Scientist: The target is a rhodanese-like protein from Aerococcaceae: MKEISSDAFYQKIKNGEEPNVLDVRDQAAYQAGHVPGAKHFPLSQIQENMDKLDKDKHYYAICNSGRTSKQASQILSQHGFDVTNVEKGTLGYPGSLEKS
The starting binder is a nanobody, numbered sequentially along its chain: EVKLVESGGGLVQPGGSLRLSCAASGSSSSLWYMGWYRQTPGKQRDLVADIDTSGDTEYGDSVKGRFTISRDNTKNTVYLQMNSLKPEDTAVYYCYGETGSGGGYWGQGTQVTVSS

Computed backbone of the complex, before any changes:
Amino acid sequence: MKEISSDAFYQKIKNGEEPNVLDVRDQAAYQAGHVPGAKHFPLSQIQENMDKLDKDKHYYAICNSGRTSKQASQILSQHGFDVTNVEKGTLGYPGSLEKS
Amino acid sequence: EVKLVESGGGLVQPGGSLRLSCAASGSSSSLWYMGWYRQTPGKQRDLVADIDTSGDTEYGDSVKGRFTISRDNTKNTVYLQMNSLKPEDTAVYYCYGETGSGGGYWGQGTQVTVSS
Repeated sequence: MKEISSDAFYQKIKNGEEPNVLDVRDQAAYQAGHVPGAKHFPLSQIQENMDKLDKDKHYYAICNSGRTSKQASQILSQHGFDVTNVEKGTLGYPGSLEKS
Repeated sequence: EVKLVESGGGLVQPGGSLRLSCAASGSSSSLWYMGWYRQTPGKQRDLVADIDTSGDTEYGDSVKGRFTISRDNTKNTVYLQMNSLKPEDTAVYYCYGETGSGGGYWGQGTQVTVSS
């Protein structure tokens, strides 16, 4: 299972990359603040919504601590998706957050 | 709603020990991950330790071998045993709880000061 540190992930955003980011937290957490450009993709709905993802894309999964998104990454990887977990999650992310 | 209440912080000499407790109340049975973060002035909160409902633990590198996290699922309470304390362990320690759906909750924080 692939992982990236919050610092390395932030450098991608800071450098102008537009990674495909899945925020796997609940709606309230997502609306209160998320990594810029992140799509809300809650873990509780992953099975019913994974067919909306593109197997040709590389995704990054993020949550608060990196714990919940690790579970999401494992589920998606088992179904053939290319997913990297963001270690330490939003709590370790040093950049500014976007609100919905 | 979940509420987290820390206790056990205080002043201790280098080499000493403290035990922190965090009790969860409200809808606390939904907490799959509980743990501790700490924060010094001017820095982000750093992971100290966390534990899931099955007892799987994770520790920050600077505390491995000195700190032990444990959890009583029947009381929804997490404990942090801190041994061999060093001045760099001085921080506000926050209890953190995370639901299986990714929602996060924080306690009010408890000060730990390691100084001679």
How does it sit?

Colleague: All the structures and binding effects here are computed, not measured in a laboratory. The binder's CDR2 residues D50, D56 and E58 form salt bridges with target R67, while CDR1's Y33 lies against R67 and hydrogen-bonds to target Q71. In CDR3, Y96 hydrogen-bonds to target N64, and E98 to target S65 and T68. Y96 and framework residues Y37 and W106 rest against target L91.

Scientist: With Y96→L, would the binder hold the target more firmly?

Colleague: No, less firmly, the prediction says. Tyrosine reaches both target N64 and L91, whereas the shorter leucine loses the hydrogen bond and only grazes L91.

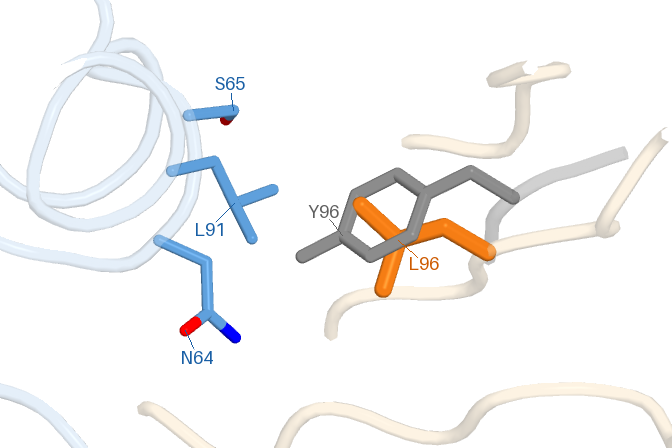
Y96→L beside target N64, S65 and L91, with the old side chain gray, the new one orange and target residues blue. Only one of the repeated predictions is pictured each time, with dashes for its possible hydrogen bonds; the text follows the consensus of the predictions, so the two can differ.

Scientist: How does E58→I compare with the start?

Colleague: It is predicted to bind better, and becomes the current lead. Isoleucine trades the salt bridge for nonpolar contact with target R67, and a backbone bond between binder S101 and target D26 disappears. With binder D50 and D56 already pairing with R67, another acid may be dispensable.

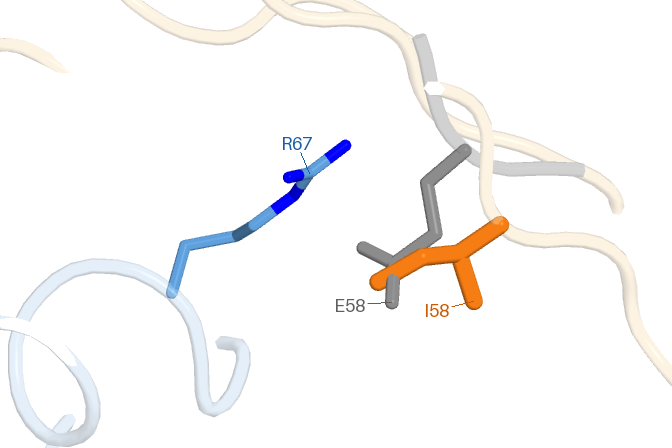
E58→I beside target R67.

Scientist: Would you expect D50→A/D56→T to help engagement?

Colleague: No, it should hinder it severely. Both salt bridges to target R67 vanish and the binder sits differently, with T56 against target L91 and A50 just brushing it. These acids probably anchor the orientation, though their shares can't be separated here.

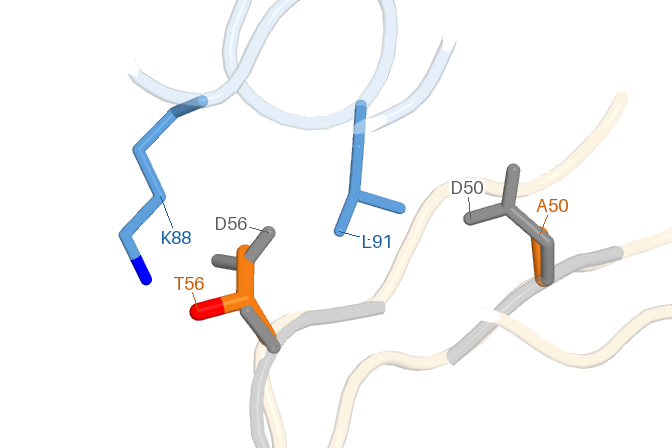
D50→A/D56→T near target K88 and L91, with the old binder overlaid on the new pose.

Scientist: Does D50→Q alone weaken or strengthen the association?

Colleague: It is predicted to weaken it greatly, leaving no reliable placement for the binder. Glutamine is polar but neutral, which suggests that the charge pairing with target R67 matters.

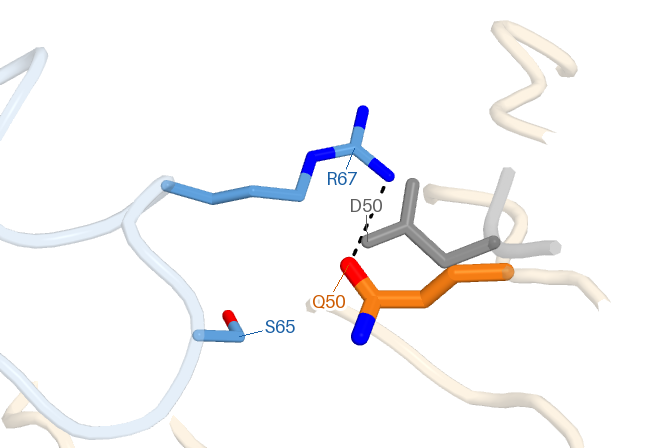
D50→Q near target S65 and R67.

Scientist: What does E98→M do to affinity?

Colleague: Predicted affinity falls sharply, and the binder's position becomes uncertain. Glutamate accepts hydrogen bonds from target S65 and T68, a job that greasy methionine is poorly equipped for.

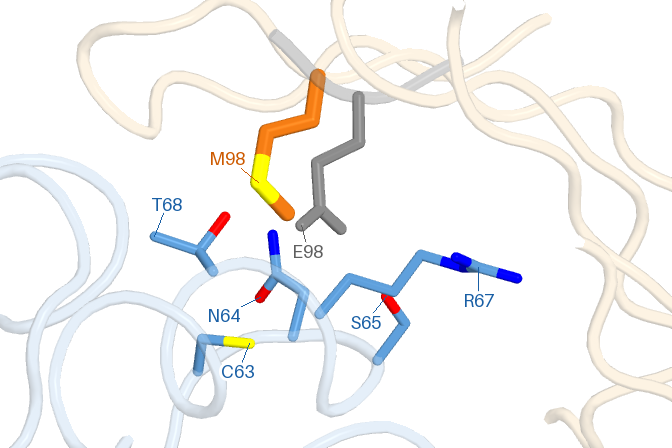
E98→M near target C63, N64, S65, R67 and T68.

Scientist: Would Y96→S/G100→R give a firmer hold?

Colleague: No, a far weaker one is expected, with no trustworthy pose. Serine removes the ring lying against target L91, and arginine adds bulk where glycine skims target L43, T68 and Q71. Either could be responsible.

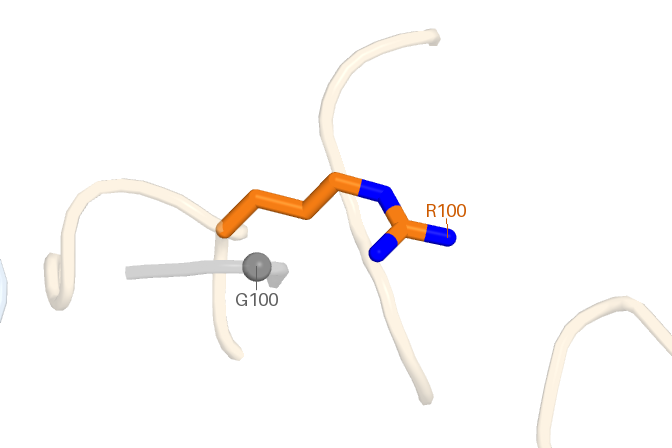
G100→R, with no target residue close enough to draw.

Scientist: How does I51→L/Y96→W measure up to the current lead?

Colleague: It is expected to underperform it. Binder position 51 only brushes target R67 either way. Tryptophan lies against target N64 and L91 but loses tyrosine's hydrogen bond. Bonds from binder Y33 to target Q71 and binder S101 to target D26 return, apparently without compensating.

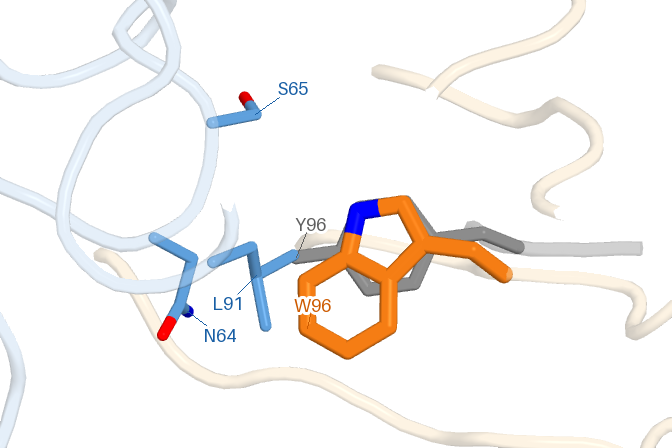
Y96→W beside target N64, S65 and L91.

Scientist: Should I51→L/Y96→M help the binder engage?

Colleague: No, it should hurt badly, and no convincing pose emerges. This mutant differs from the previous one only at binder position 96, so a broad ring seems to suit the surface by target N64 and L91 better than a flexible chain.

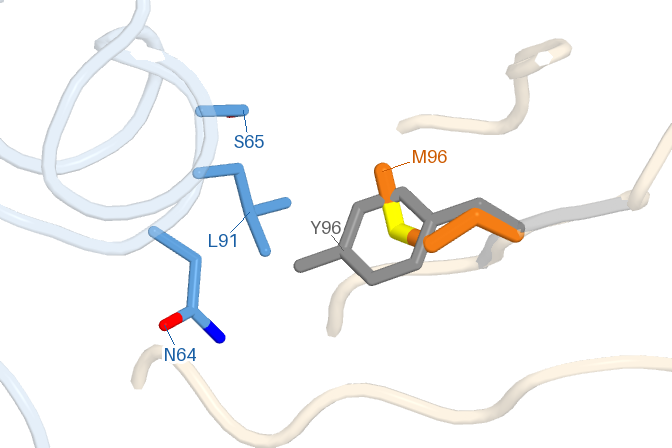
Y96→M near target N64, S65 and L91, with the mutant overlaid on the earlier design's pose.

Scientist: Does D56→I/Y96→F strengthen or weaken binding?

Colleague: It weakens it greatly in the prediction. I56 keeps the backbone bond to target R67 but loses the salt bridge. F96 touches target N64 and L91 without the hydroxyl that bonded to N64. Binder E98 picks up a bond to N64, while binder Q44 loses one to L91's backbone. Neither swap can be blamed alone.

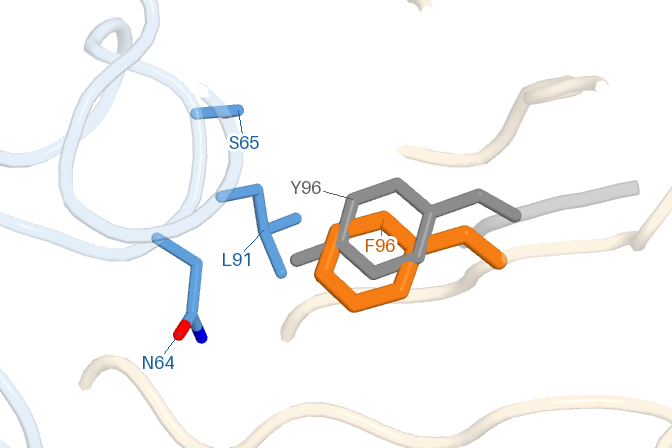
Y96→F beside target N64, S65 and L91.

Scientist: What is the effect of I51→Y on affinity?

Colleague: Computed affinity drops steeply. Isoleucine hardly reaches target R67, and tyrosine makes no lasting target contact, although binder D52 now leans on R67. The contacts don't explain this; perhaps the larger ring disturbs CDR2's shape.

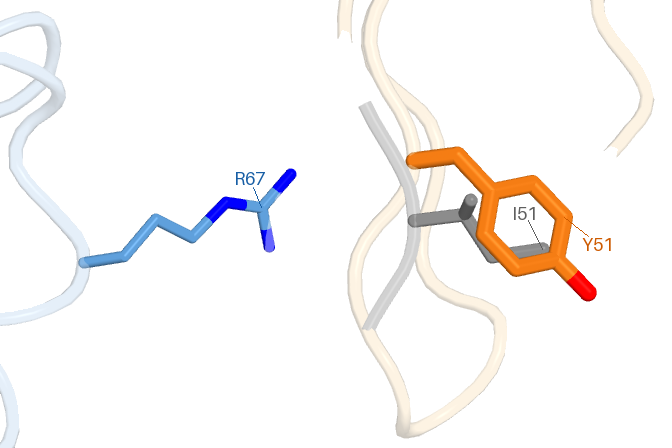
I51→Y near target R67.

Scientist: Would S101→D hold the target more firmly?

Colleague: No, about as firmly, by prediction, so the current lead stays. Serine grazes target V24 and T68, and aspartate adds only glancing contact with target D26 and L43. Binder Y33 regains its bond to target Q71, but the new charge finds no partner.

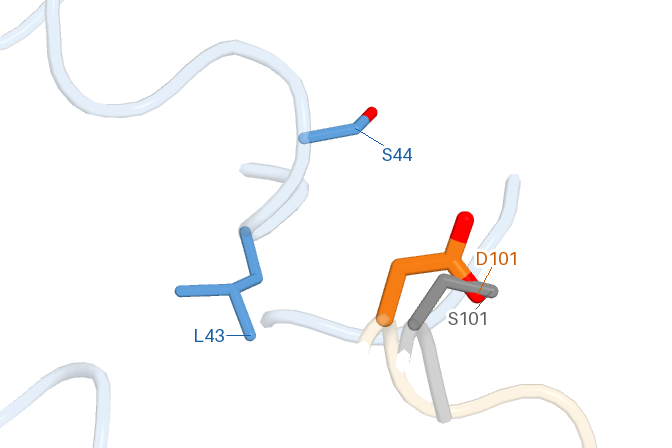
S101→D near target L43 and S44.

Scientist: How does S101→T/G103→S compare with the current lead?

Colleague: It is predicted to outperform it, and both swaps carry forward. Binder G103 has no stable target contact, whereas serine hydrogen-bonds to target D26, whose carboxylate suits a hydroxyl donor. T101 only skims target V24, R25, D26 and T68, and binder Y33 bonds to target Q71. The D26 bond is a plausible cause, but neither swap appears alone.

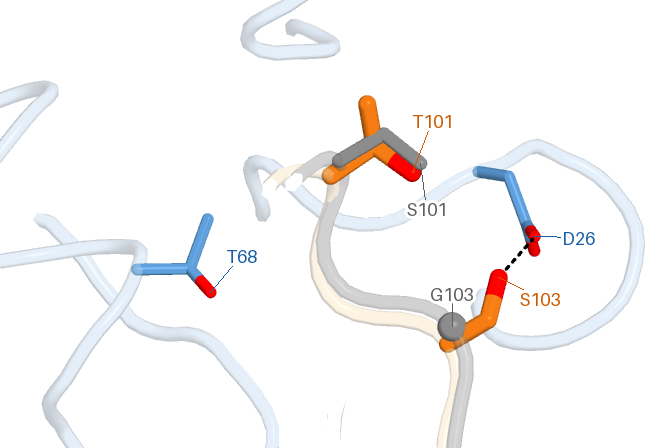
S101→T/G103→S beside target D26 and T68.

Scientist: Would you expect I58→R/G104→S to help?

Colleague: Yes, it should, and this becomes the current lead. Arginine keeps isoleucine's contact with target R67 and adds a hydrogen bond to target S65's backbone, despite the neighbouring positive charges. S104 bonds to target N64, which glycine only brushes. Binder Y96 gives up its own N64 bond and settles against S65, while binder Y33 and E98 engage target T68 more closely. The credit belongs to the pair.

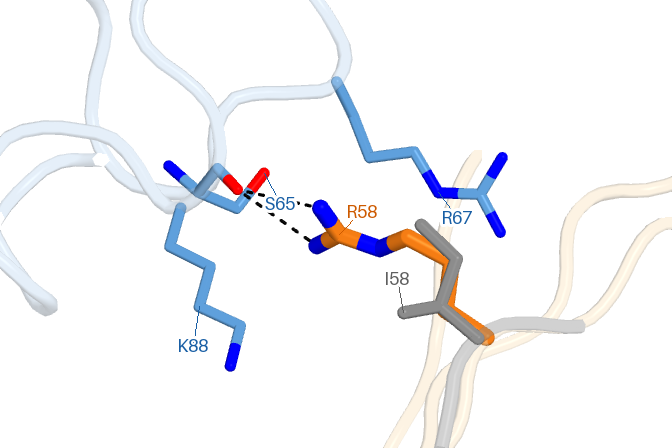
I58→R beside target S65, R67 and K88.

Scientist: Does R58→E strengthen or weaken the association?

Colleague: It weakens the modelled association greatly. Glutamate touches target R67 without forming a salt bridge, and cannot donate the bond to target S65's backbone. Binder Q44, Y96 and E98 also lose contacts. Reach and hydrogen bonding seem to count for more here than opposite charge.

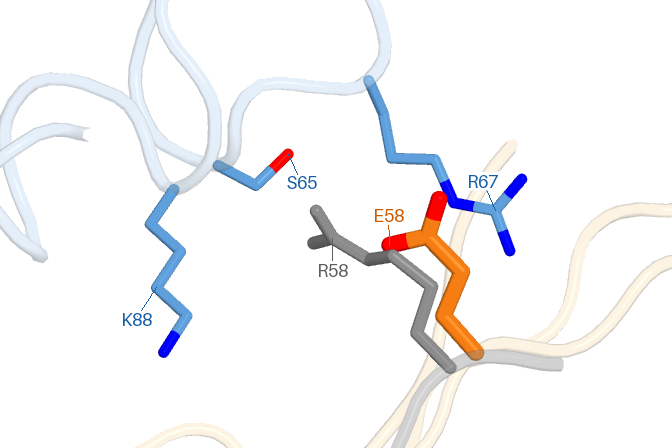
R58→E beside target S65, R67 and K88.

Scientist: How does Y33→S/D52→S affect affinity?

Colleague: Predicted affinity is much lower. S33 hydrogen-bonds to target R67, but gives up tyrosine's contact with target T68 and its bond to target Q71. Binder position 52 just grazes R67 either way, so the missing ring is the likelier cause.

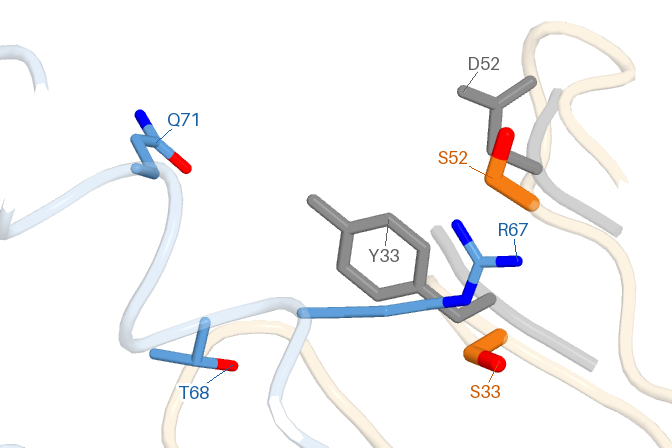
Y33→S/D52→S near target R67, T68 and Q71.

Scientist: Would Y33→N alone grip more firmly?

Colleague: No, it is expected to grip far less firmly. Asparagine touches and bonds to target R67, and binder W32 and D52 lean in too, but its position loses target T68 and Q71. Binder Y96 and E98 also shed contacts. Small polar residues apparently cannot span this patch as tyrosine does.

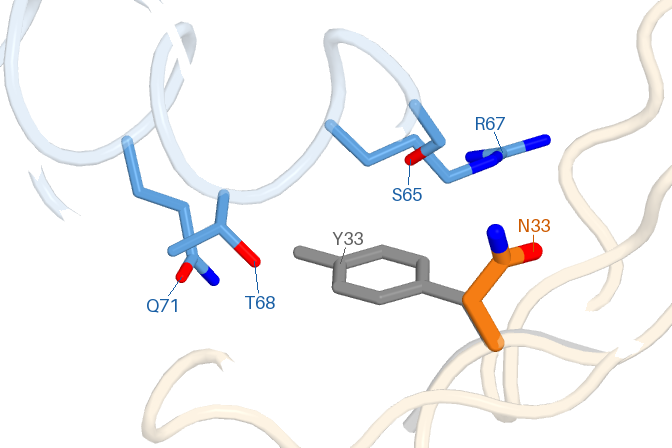
Y33→N near target S65, R67, T68 and Q71.

Scientist: How does D52→E/E98→N compare with the current lead?

Colleague: It is predicted to bind far worse, with no dependable pose. Binder D52 hardly touches target R67, whereas E98 bonds to target S65 and T68. Shorter, neutral asparagine may fail to sustain those bonds, which fits the methionine result, though D52→E could contribute.

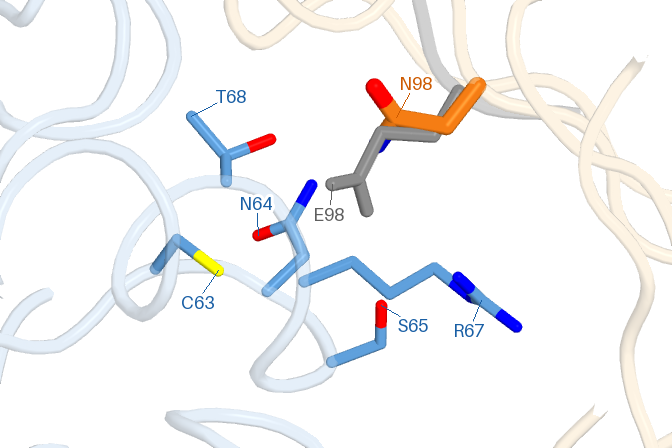
E98→N near target C63, N64, S65, R67 and T68.

Scientist: Which design comes out best overall?

Colleague: The one carrying E58→R/S101→T/G103→S/G104→S, predicted to bind far better than the start, with a confidently modelled interface: EVKLVESGGGLVQPGGSLRLSCAASGSSSSLWYMGWYRQTPGKQRDLVADIDTSGDTRYGDSVKGRFTISRDNTKNTVYLQMNSLKPEDTAVYYCYGETGTGSSYWGQGTQVTVSS

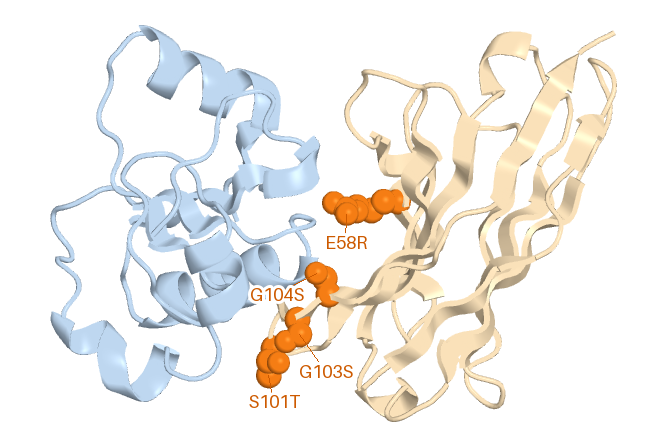
The final complex, with the target pale blue, the binder pale orange and side chains that differ from the start as orange spheres.

Scientist: So what does this target want from a binder?

Colleague: The predictions favor aspartates at binder positions 50 and 56 to pair with target R67, and glutamate at 98 to bond with target S65 and T68. They favor tyrosine at 33, spanning target R67, T68 and Q71, and at 96, against target S65 and L91. Binder Y37 and W106 also cover L91, though no mutant tests them. Position 58 does best with arginine reaching target S65's backbone. Serines at 103 and 104 add bonds to target D26 and N64, each as part of a favorable pair of swaps.

The predictions disfavor neutralizing the acids at binder positions 50, 56 and 98, replacing either key tyrosine, putting a bulky ring at 51, or placing glutamate at 58 simply because target R67 is nearby.